Scientist: The target is a bacterial glutaredoxin family protein, with this sequence: MKLTHVPGRNAKHRVTLYALTTCGWCHKTKELLNSNQVQYEYIDVDQCKGEERAEASSKVRELNPRGSFPTVQIDAEVVAGFDEDRIRELLEL

The starting minibinder is: SPFADADMNAMFQLLFALEQGRGSPQELRERFDRIAEAVKRRAPEYGKNLAIEQRQFDEAFREKTQ

Here is the predicted structure of the unmutated complex.
Amino acid sequence: MKLTHVPGRNAKHRVTLYALTTCGWCHKTKELLNSNQVQYEYIDVDQCKGEERAEASSKVRELNPRGSFPTVQIDAEVVAGFDEDRIRELLEL
Amino acid sequence: SPFADADMNAMFQLLFALEQGRGSPQELRERFDRIAEAVKRRAPEYGKNLAIEQRQFDEAFREKTQ
């Protein structure tokens, strides 16, 4: 599973975003992370093919039983959906 | 519109189910098409996103029914 790395000055946490390119809240999540200079990785699961898509979708369902997007992993915590207050809290923003 | 994201998510889940061979392709297509029509009526700004999902579903459907 290939993740896209987004550099940022705020590298205090390990952040992984599982997204769809067709999802507006996924874009809002990227905007929130980018505007706060957060280092993160992401994968647009709808752009994946074959085994990579299956692997990414299975990982999302492990983290978030609904399998919904966005799903954000911040260290050991998981945020299902765009919850700005929770994301800010976990990132200490 | 944030509510259309739930519909886009659902359409992706139907595509993934089709790709995994889960359920009836015809039933998945019927469900997919109903959601797509609802998005077209209620959130026309999602037109490009809808076209992307429809193209992917059509391709997978042809593979599973040919």

Every structure and every effect on binding discussed here comes from computation rather than measurement.

The first variant changes binder Asn9 to Trp, Phe16 to Thr and Asn49 to Leu. How does it fare?

Colleague: Asn9 and Asn49 rest against target Phe69 and Thr22, respectively, and hydrogen-bond to their backbones, while Phe16 lies on target Ala54 and Ser57. The variant ranks far lower, with no reliable placement on the target. Losing those hydrogen bonds may contribute, but no replacement can be blamed individually.

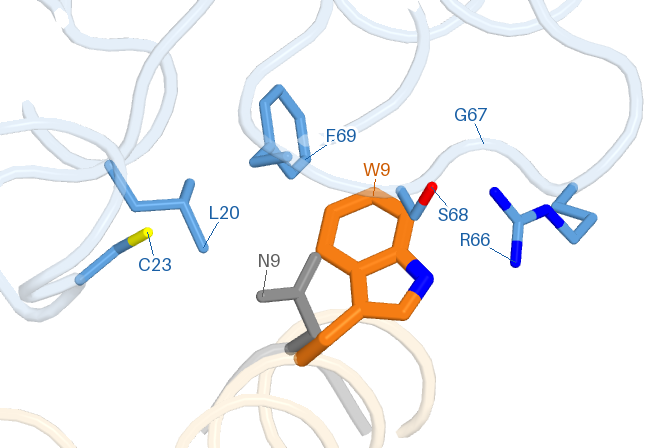
Asn9 to Trp, overlaid on the starting pose, with the old side chain gray, the new one orange and target residues, including Ser68 and Phe69, blue. Here and below, any dashes link polar atoms that lie close in one sampled model; a bond that most other predictions lack is treated as absent in the text.

Scientist: With the start still the parent, what about Asp5 to Asn?

Colleague: Asp5, in the binder's first helix, sits against target Cys23, Gly24 and Trp25, hydrogen-bonding to the backbone at Gly24 and Trp25. This ranks lower, and its pose is uncertain. In this parent, a charged carboxylate may suit those backbone groups better than a neutral amide.

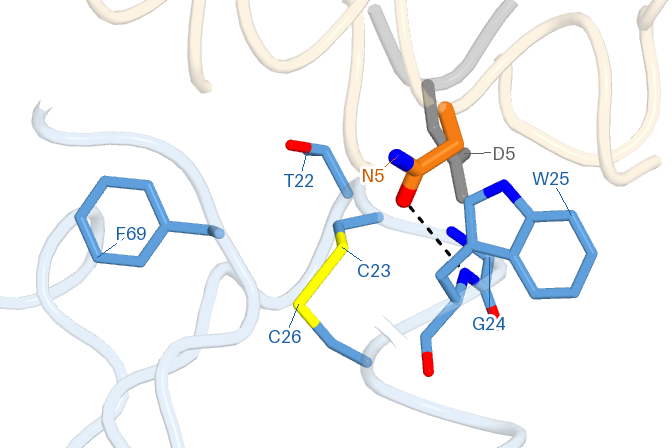
Asp5 to Asn beside target Cys23, Gly24 and Trp25.

Scientist: And Asp5 to Asn together with Asp7 to Ala and Phe16 to Leu?

Colleague: Unlike Asp5 and Phe16, Asp7 has no lasting target contact. The combination ranks far higher and becomes the parent. Asn5 keeps the backbone hydrogen bonds, Ala7 stays clear of the target, and Leu16 settles against target Arg53 and Ser57. Since Asn5 alone ranks lower, the gain probably involves a better fit by leucine, alanine's preference for helices, or both.

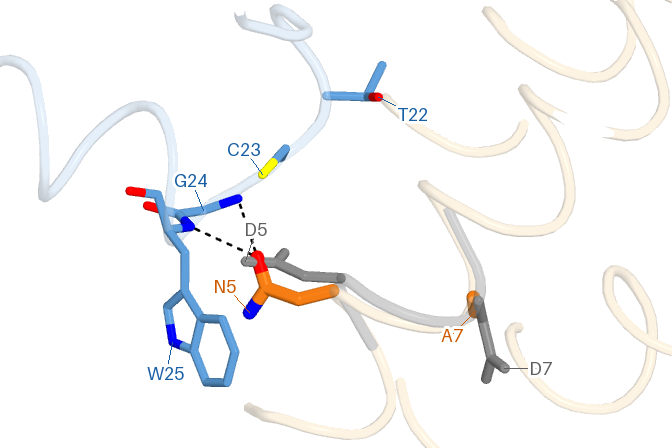
Asp5 to Asn and Asp7 to Ala, with target Gly24 and Trp25.

Scientist: Binder Met8 leans on target Thr22. What does Met8 to Arg do?

Colleague: It ranks far lower. Arg8 still touches Thr22 and even adds a hydrogen bond to its backbone, so the contacts don't explain the drop. One possibility is the cost of partly burying a charge.

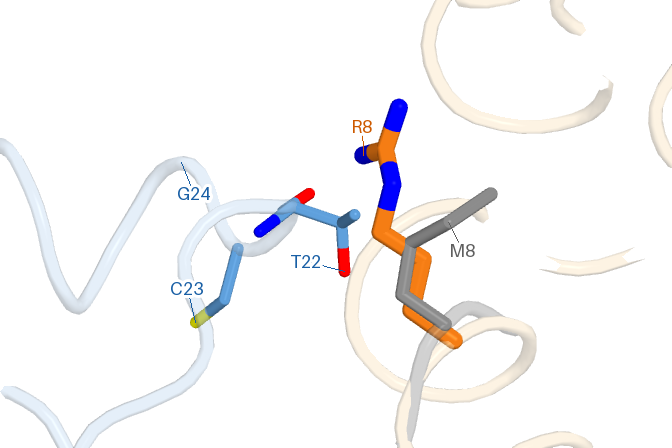
Met8 to Arg near target Thr22, Cys23 and Gly24.

Scientist: Suppose we combine Asn5 to Gln, Tyr46 to Phe and Asn49 to Ser.

Colleague: Both asparagines bond to the target backbone, while Tyr46, in a binder loop, only grazes target Thr22 and Gly24. The result ranks far lower and has no dependable pose. Hydrogen bonds need precise reach, so lengthening one polar side chain and shortening another could spoil them.

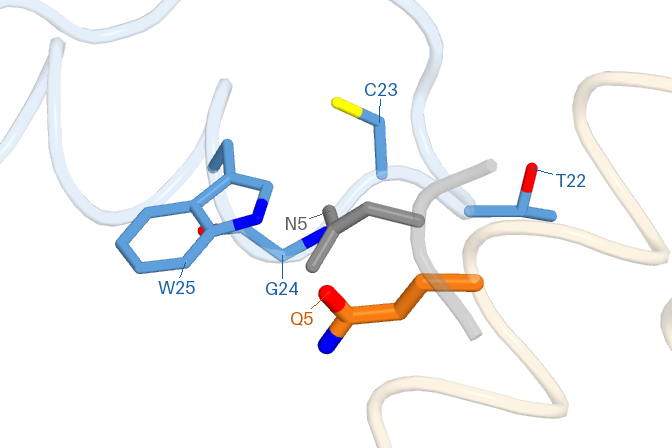
Asn5 to Gln beside target Gly24 and Trp25.

Scientist: What happens with Phe12 to Glu?

Colleague: Phe12 nestles among target Leu20, Val45, Asp46, Arg53 and Phe69. With glutamate, the design ranks far lower, and no clear binding arrangement emerges. A carboxylate is probably a poor match for a largely hydrophobic pocket bordered by an aspartate.

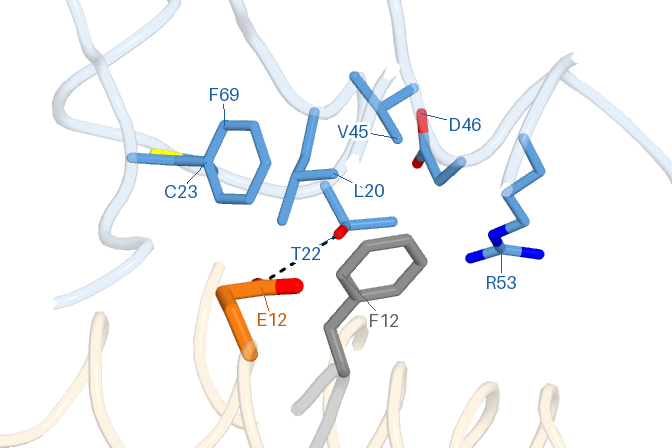
Phe12 to Glu among target Leu20, Val45, Asp46 and Phe69.

Scientist: Binder Asn5 bonds to the backbone of target Gly24 and Trp25. How about Asn5 to Leu?

Colleague: That ranks far lower, without a trustworthy pose. Leucine is similar in size, but its side chain cannot hydrogen-bond, which suggests this site needs a polar partner.

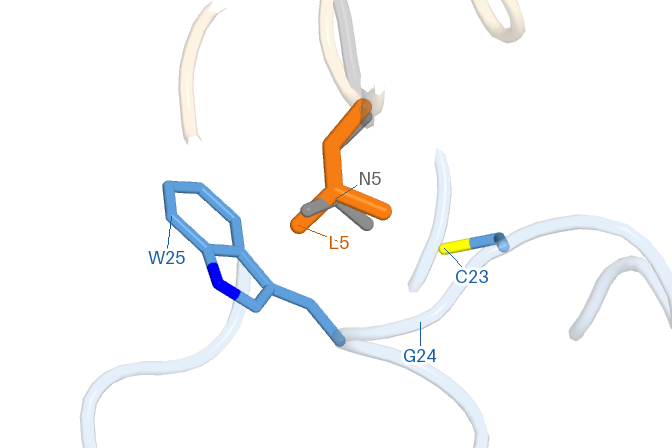
Asn5 to Leu, overlaid on the parent's pose, near target Gly24 and Trp25.

Scientist: Next come Asn5 to Phe, Glu19 to Asp and Glu59 to Gln.

Colleague: Beyond Asn5's backbone bonds, Glu19 forms a salt bridge with target Arg53, and Glu59 brushes target Lys49. This variant ranks far lower and cannot be placed reliably. Phenylalanine may share leucine's problem at position 5, though the other replacements could also matter.

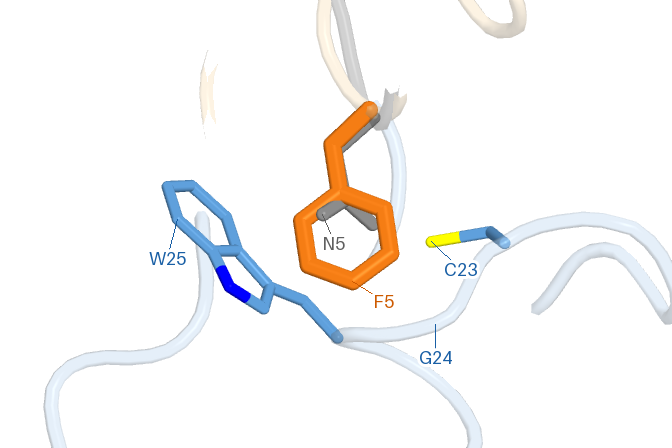
Asn5 to Phe, overlaid on the parent's pose, near target Cys23, Gly24 and Trp25.

Scientist: What of Leu15 to Phe, Glu19 to Asp and Asn49 to Tyr?

Colleague: Leu15 hardly reaches target Arg53, Glu19 pairs with that arginine, and Asn49 bonds to the backbone of target Thr22. The set ranks lower. Phe15 now lies against Arg53, Asp19 retains the salt bridge, and Tyr49 trades the backbone bond for one to target His27. Meanwhile, binder Phe12 and Gln56 lose touch with Arg53, and Leu16 with target Ser57. The new contacts may not repay those losses.

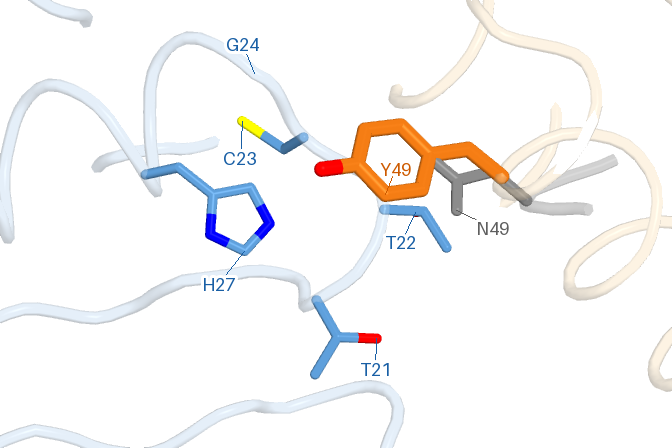
Asn49 to Tyr near target Thr22 and His27.

Scientist: Binder Leu16 sits on target Arg53 and Ser57. Where does Leu16 to Ala rank?

Colleague: Far lower. Ala16 makes no persistent contact, and the loss spreads: binder Pro2 leaves target Trp25, and Gln56 loses its bond to target Arg53. Position 16 seems to need enough bulk to reach the target helix.

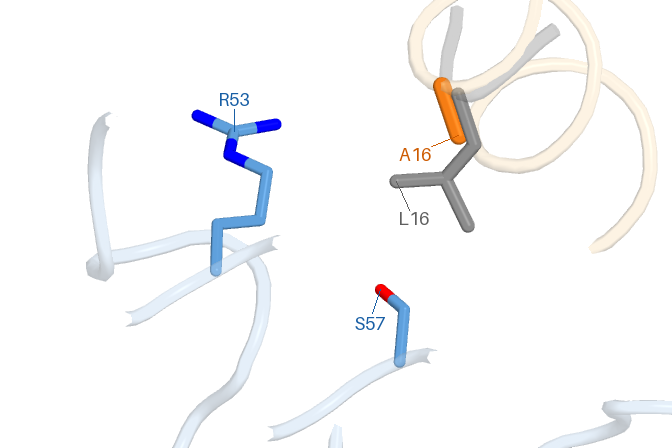
Leu16 to Ala opposite target Arg53 and Ser57.

Scientist: Consider Leu15 to Tyr, Gln20 to Met and Gln56 to Ala.

Colleague: Leu15 and Gln20 merely skim target Arg53 and Ser57, respectively, whereas Gln56, in the binder's third helix, hydrogen-bonds to Arg53. Together the replacements rank far lower, leaving the pose unresolved. Removing that bond is a plausible cause, but it isn't tested separately.

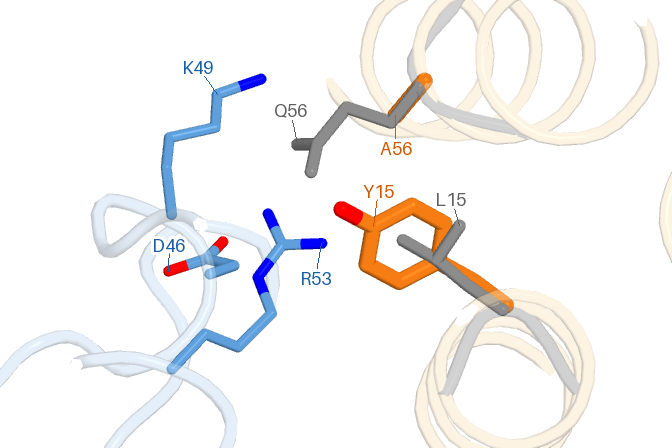
Gln56 to Ala and Leu15 to Tyr, overlaid on the parent's pose, near target Asp46, Lys49 and Arg53.

Scientist: How do Pro2 to Ile, Asn9 to Met and Gln13 to Arg compare with the parent?

Colleague: Pro2 touches target Trp25, Asn9 bonds to the backbone of target Phe69, and Gln13 bonds to target Arg61 and the Gly67 backbone. The variant ranks far lower, with no convincing placement. Methionine lacks asparagine's amide, and Arg13 might repel target Arg61; either could contribute.

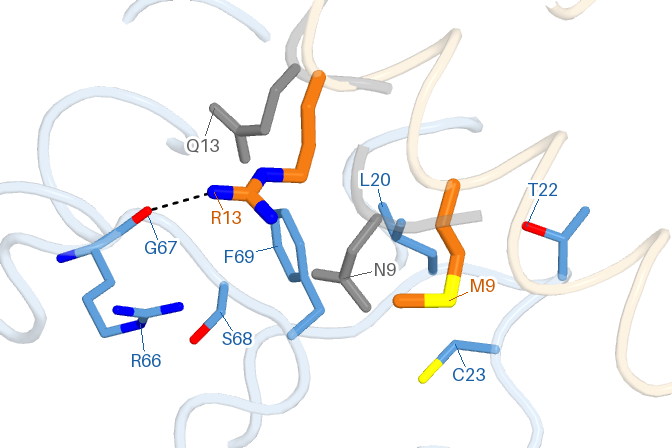
Asn9 to Met and Gln13 to Arg near target Gly67, Ser68 and Phe69.

Scientist: And Phe12 to Met, Leu15 to Glu and Gln56 to Arg?

Colleague: Phe12 fills the hydrophobic pocket, Leu15 lightly touches target Arg53, and Gln56 bonds to that arginine. This ranks far lower, and its binding geometry is unclear. The missing ring or a positive charge beside Arg53 could be responsible, but the effects can't be separated.

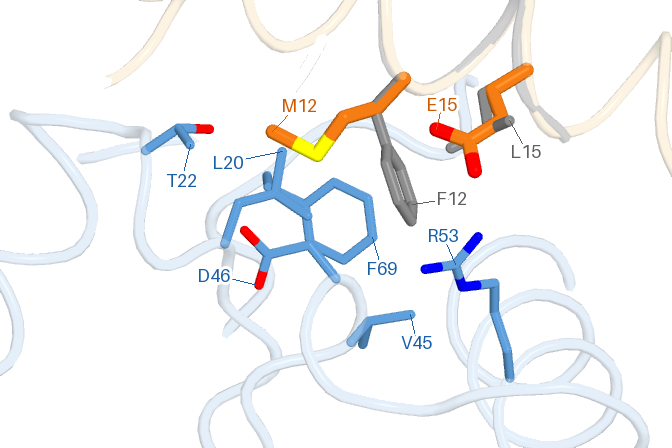
Phe12 to Met and Leu15 to Glu, overlaid on the parent's pose, near target Leu20, Val45 and Arg53.

Scientist: What about Glu53 to Tyr, in the binder's third helix?

Colleague: Glu53 hydrogen-bonds to target Thr22 and lies near target Asp46, another negative charge. The replacement ranks far higher and is carried forward in the new parent. Tyr53 presses against both target residues and hydrogen-bonds to each, so it likely relieves repulsion while covering more surface. Elsewhere, binder Asn5 gains contact with target Cys23, and Pro2 loses contact with target Trp25.

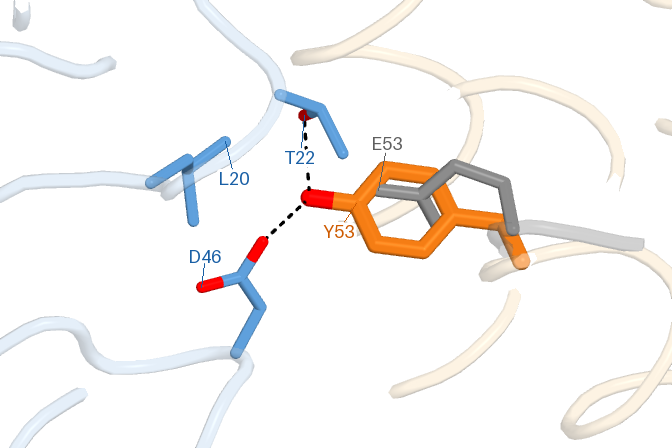
Glu53 to Tyr beside target Leu20, Thr22 and Asp46.

Scientist: On that parent, take Phe12 to Val, Gln20 to Ile and Asn49 to Thr.

Colleague: Phe12 occupies its pocket, Gln20 just reaches target Ala54, and Asn49 holds the backbone of target Thr22. The variant ranks far lower. Val12 retains only target Leu20, and Thr49 has no stable contact. Ile20 gains packing against target Ala54, Ser57 and Arg61, but that apparently cannot offset the losses elsewhere.

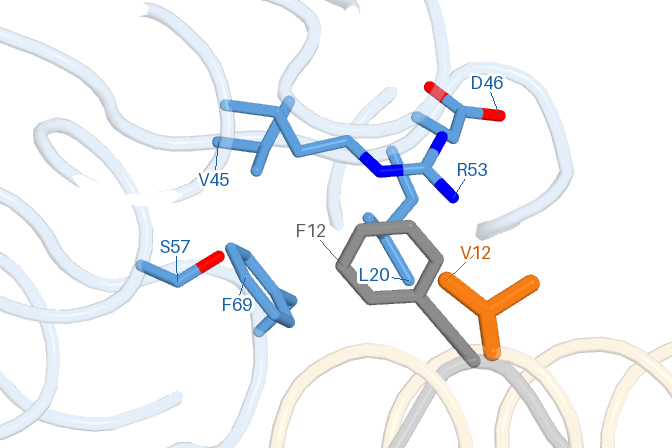
Phe12 to Val among target Leu20, Val45, Arg53 and Phe69.

Scientist: What follows from Asn9 to Ala, Phe12 to Ser and Gln20 to Met?

Colleague: Asn9 and Phe12 both meet target Phe69, while Gln20 is marginal to the interface. The design ranks far lower and finds no well-defined pose. Stripping away a backbone hydrogen bond and the pocket's ring together probably removes too much support.

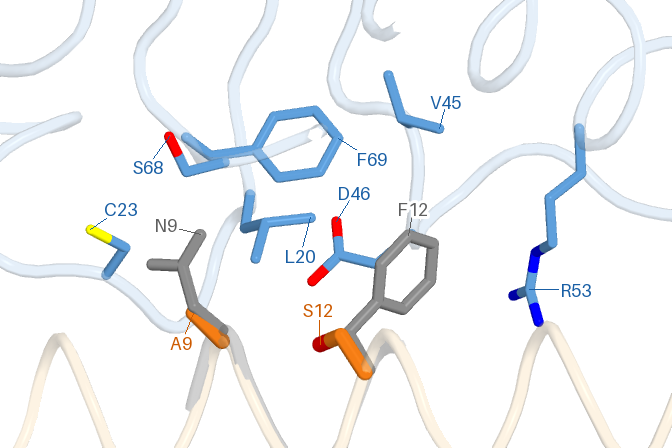
Phe12 to Ser and Asn9 to Ala, overlaid on the parent's pose, near target Leu20, Val45 and Phe69.

Scientist: Binder Tyr53 engages target Thr22 and Asp46. How does Tyr53 to Ser fare?

Colleague: It ranks lower. Ser53 makes only glancing contact with Thr22. Serine also avoids the charge repulsion, so tyrosine's reach and ring appear to add something beyond neutrality.

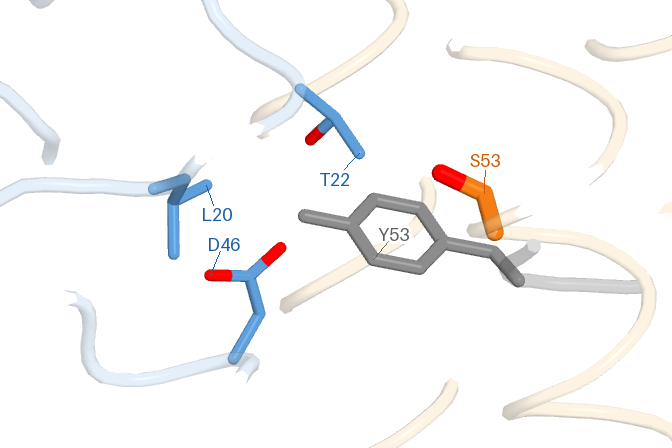
Tyr53 to Ser beside target Leu20, Thr22 and Asp46.

Scientist: Binder Asn9 touches target Phe69 and bonds to its backbone. What does Asn9 to Ser give?

Colleague: A variant that ranks far lower. Ser9 only brushes target Leu20, and binder Asn49 also loses its bond to the backbone of target Thr22. Serine is polar but probably too short to stand in for asparagine.

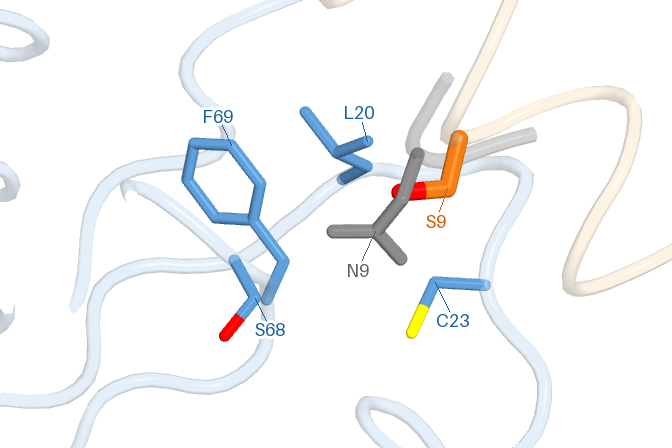
Asn9 to Ser near target Leu20, Ser68 and Phe69.

Scientist: Which design is best overall?

Colleague: The one carrying Asp5 to Asn, Asp7 to Ala, Phe16 to Leu and Glu53 to Tyr. It ranks far higher than the start, with a confidently predicted interface. Its sequence is: SPFANAAMNAMFQLLLALEQGRGSPQELRERFDRIAEAVKRRAPEYGKNLAIYQRQFDEAFREKTQ

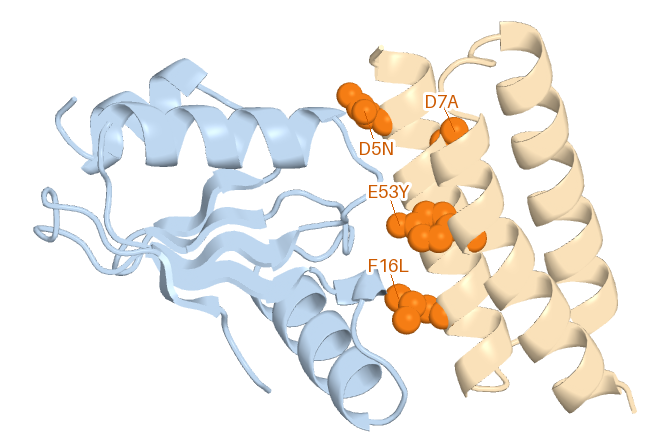
The whole final complex, with the target pale blue, the binder pale orange and side chains that differ from the start as orange spheres.

Scientist: So what does this target want from a binder?

Colleague: The predictions favor a first helix with Phe12 filling the pocket around target Leu20, Val45 and Phe69, and Leu16 reaching target Arg53 and Ser57. Around these, they favor polar side chains sized to meet the target backbone: Asn9 at Phe69, Asn49 at Thr22, and a short hydrogen-bonding residue at position 5 by Gly24, where asparagine has no demonstrated advantage over aspartate. On the third helix, Tyr53 suits target Thr22 and Asp46.

The best design also keeps Met8 against target Thr22, Gln13 bonded to target Arg61 and Gly67, and Glu19 and Gln56 engaging target Arg53, although positions 13, 19, 49 and 56 are only changed in combinations.

The predictions argue against glutamate at binder position 12 or 53, arginine at 8, hydrophobic residues at 5, and smaller side chains at 9, 12, 16 or 53. Extra contacts alone are no guarantee of stronger predicted binding.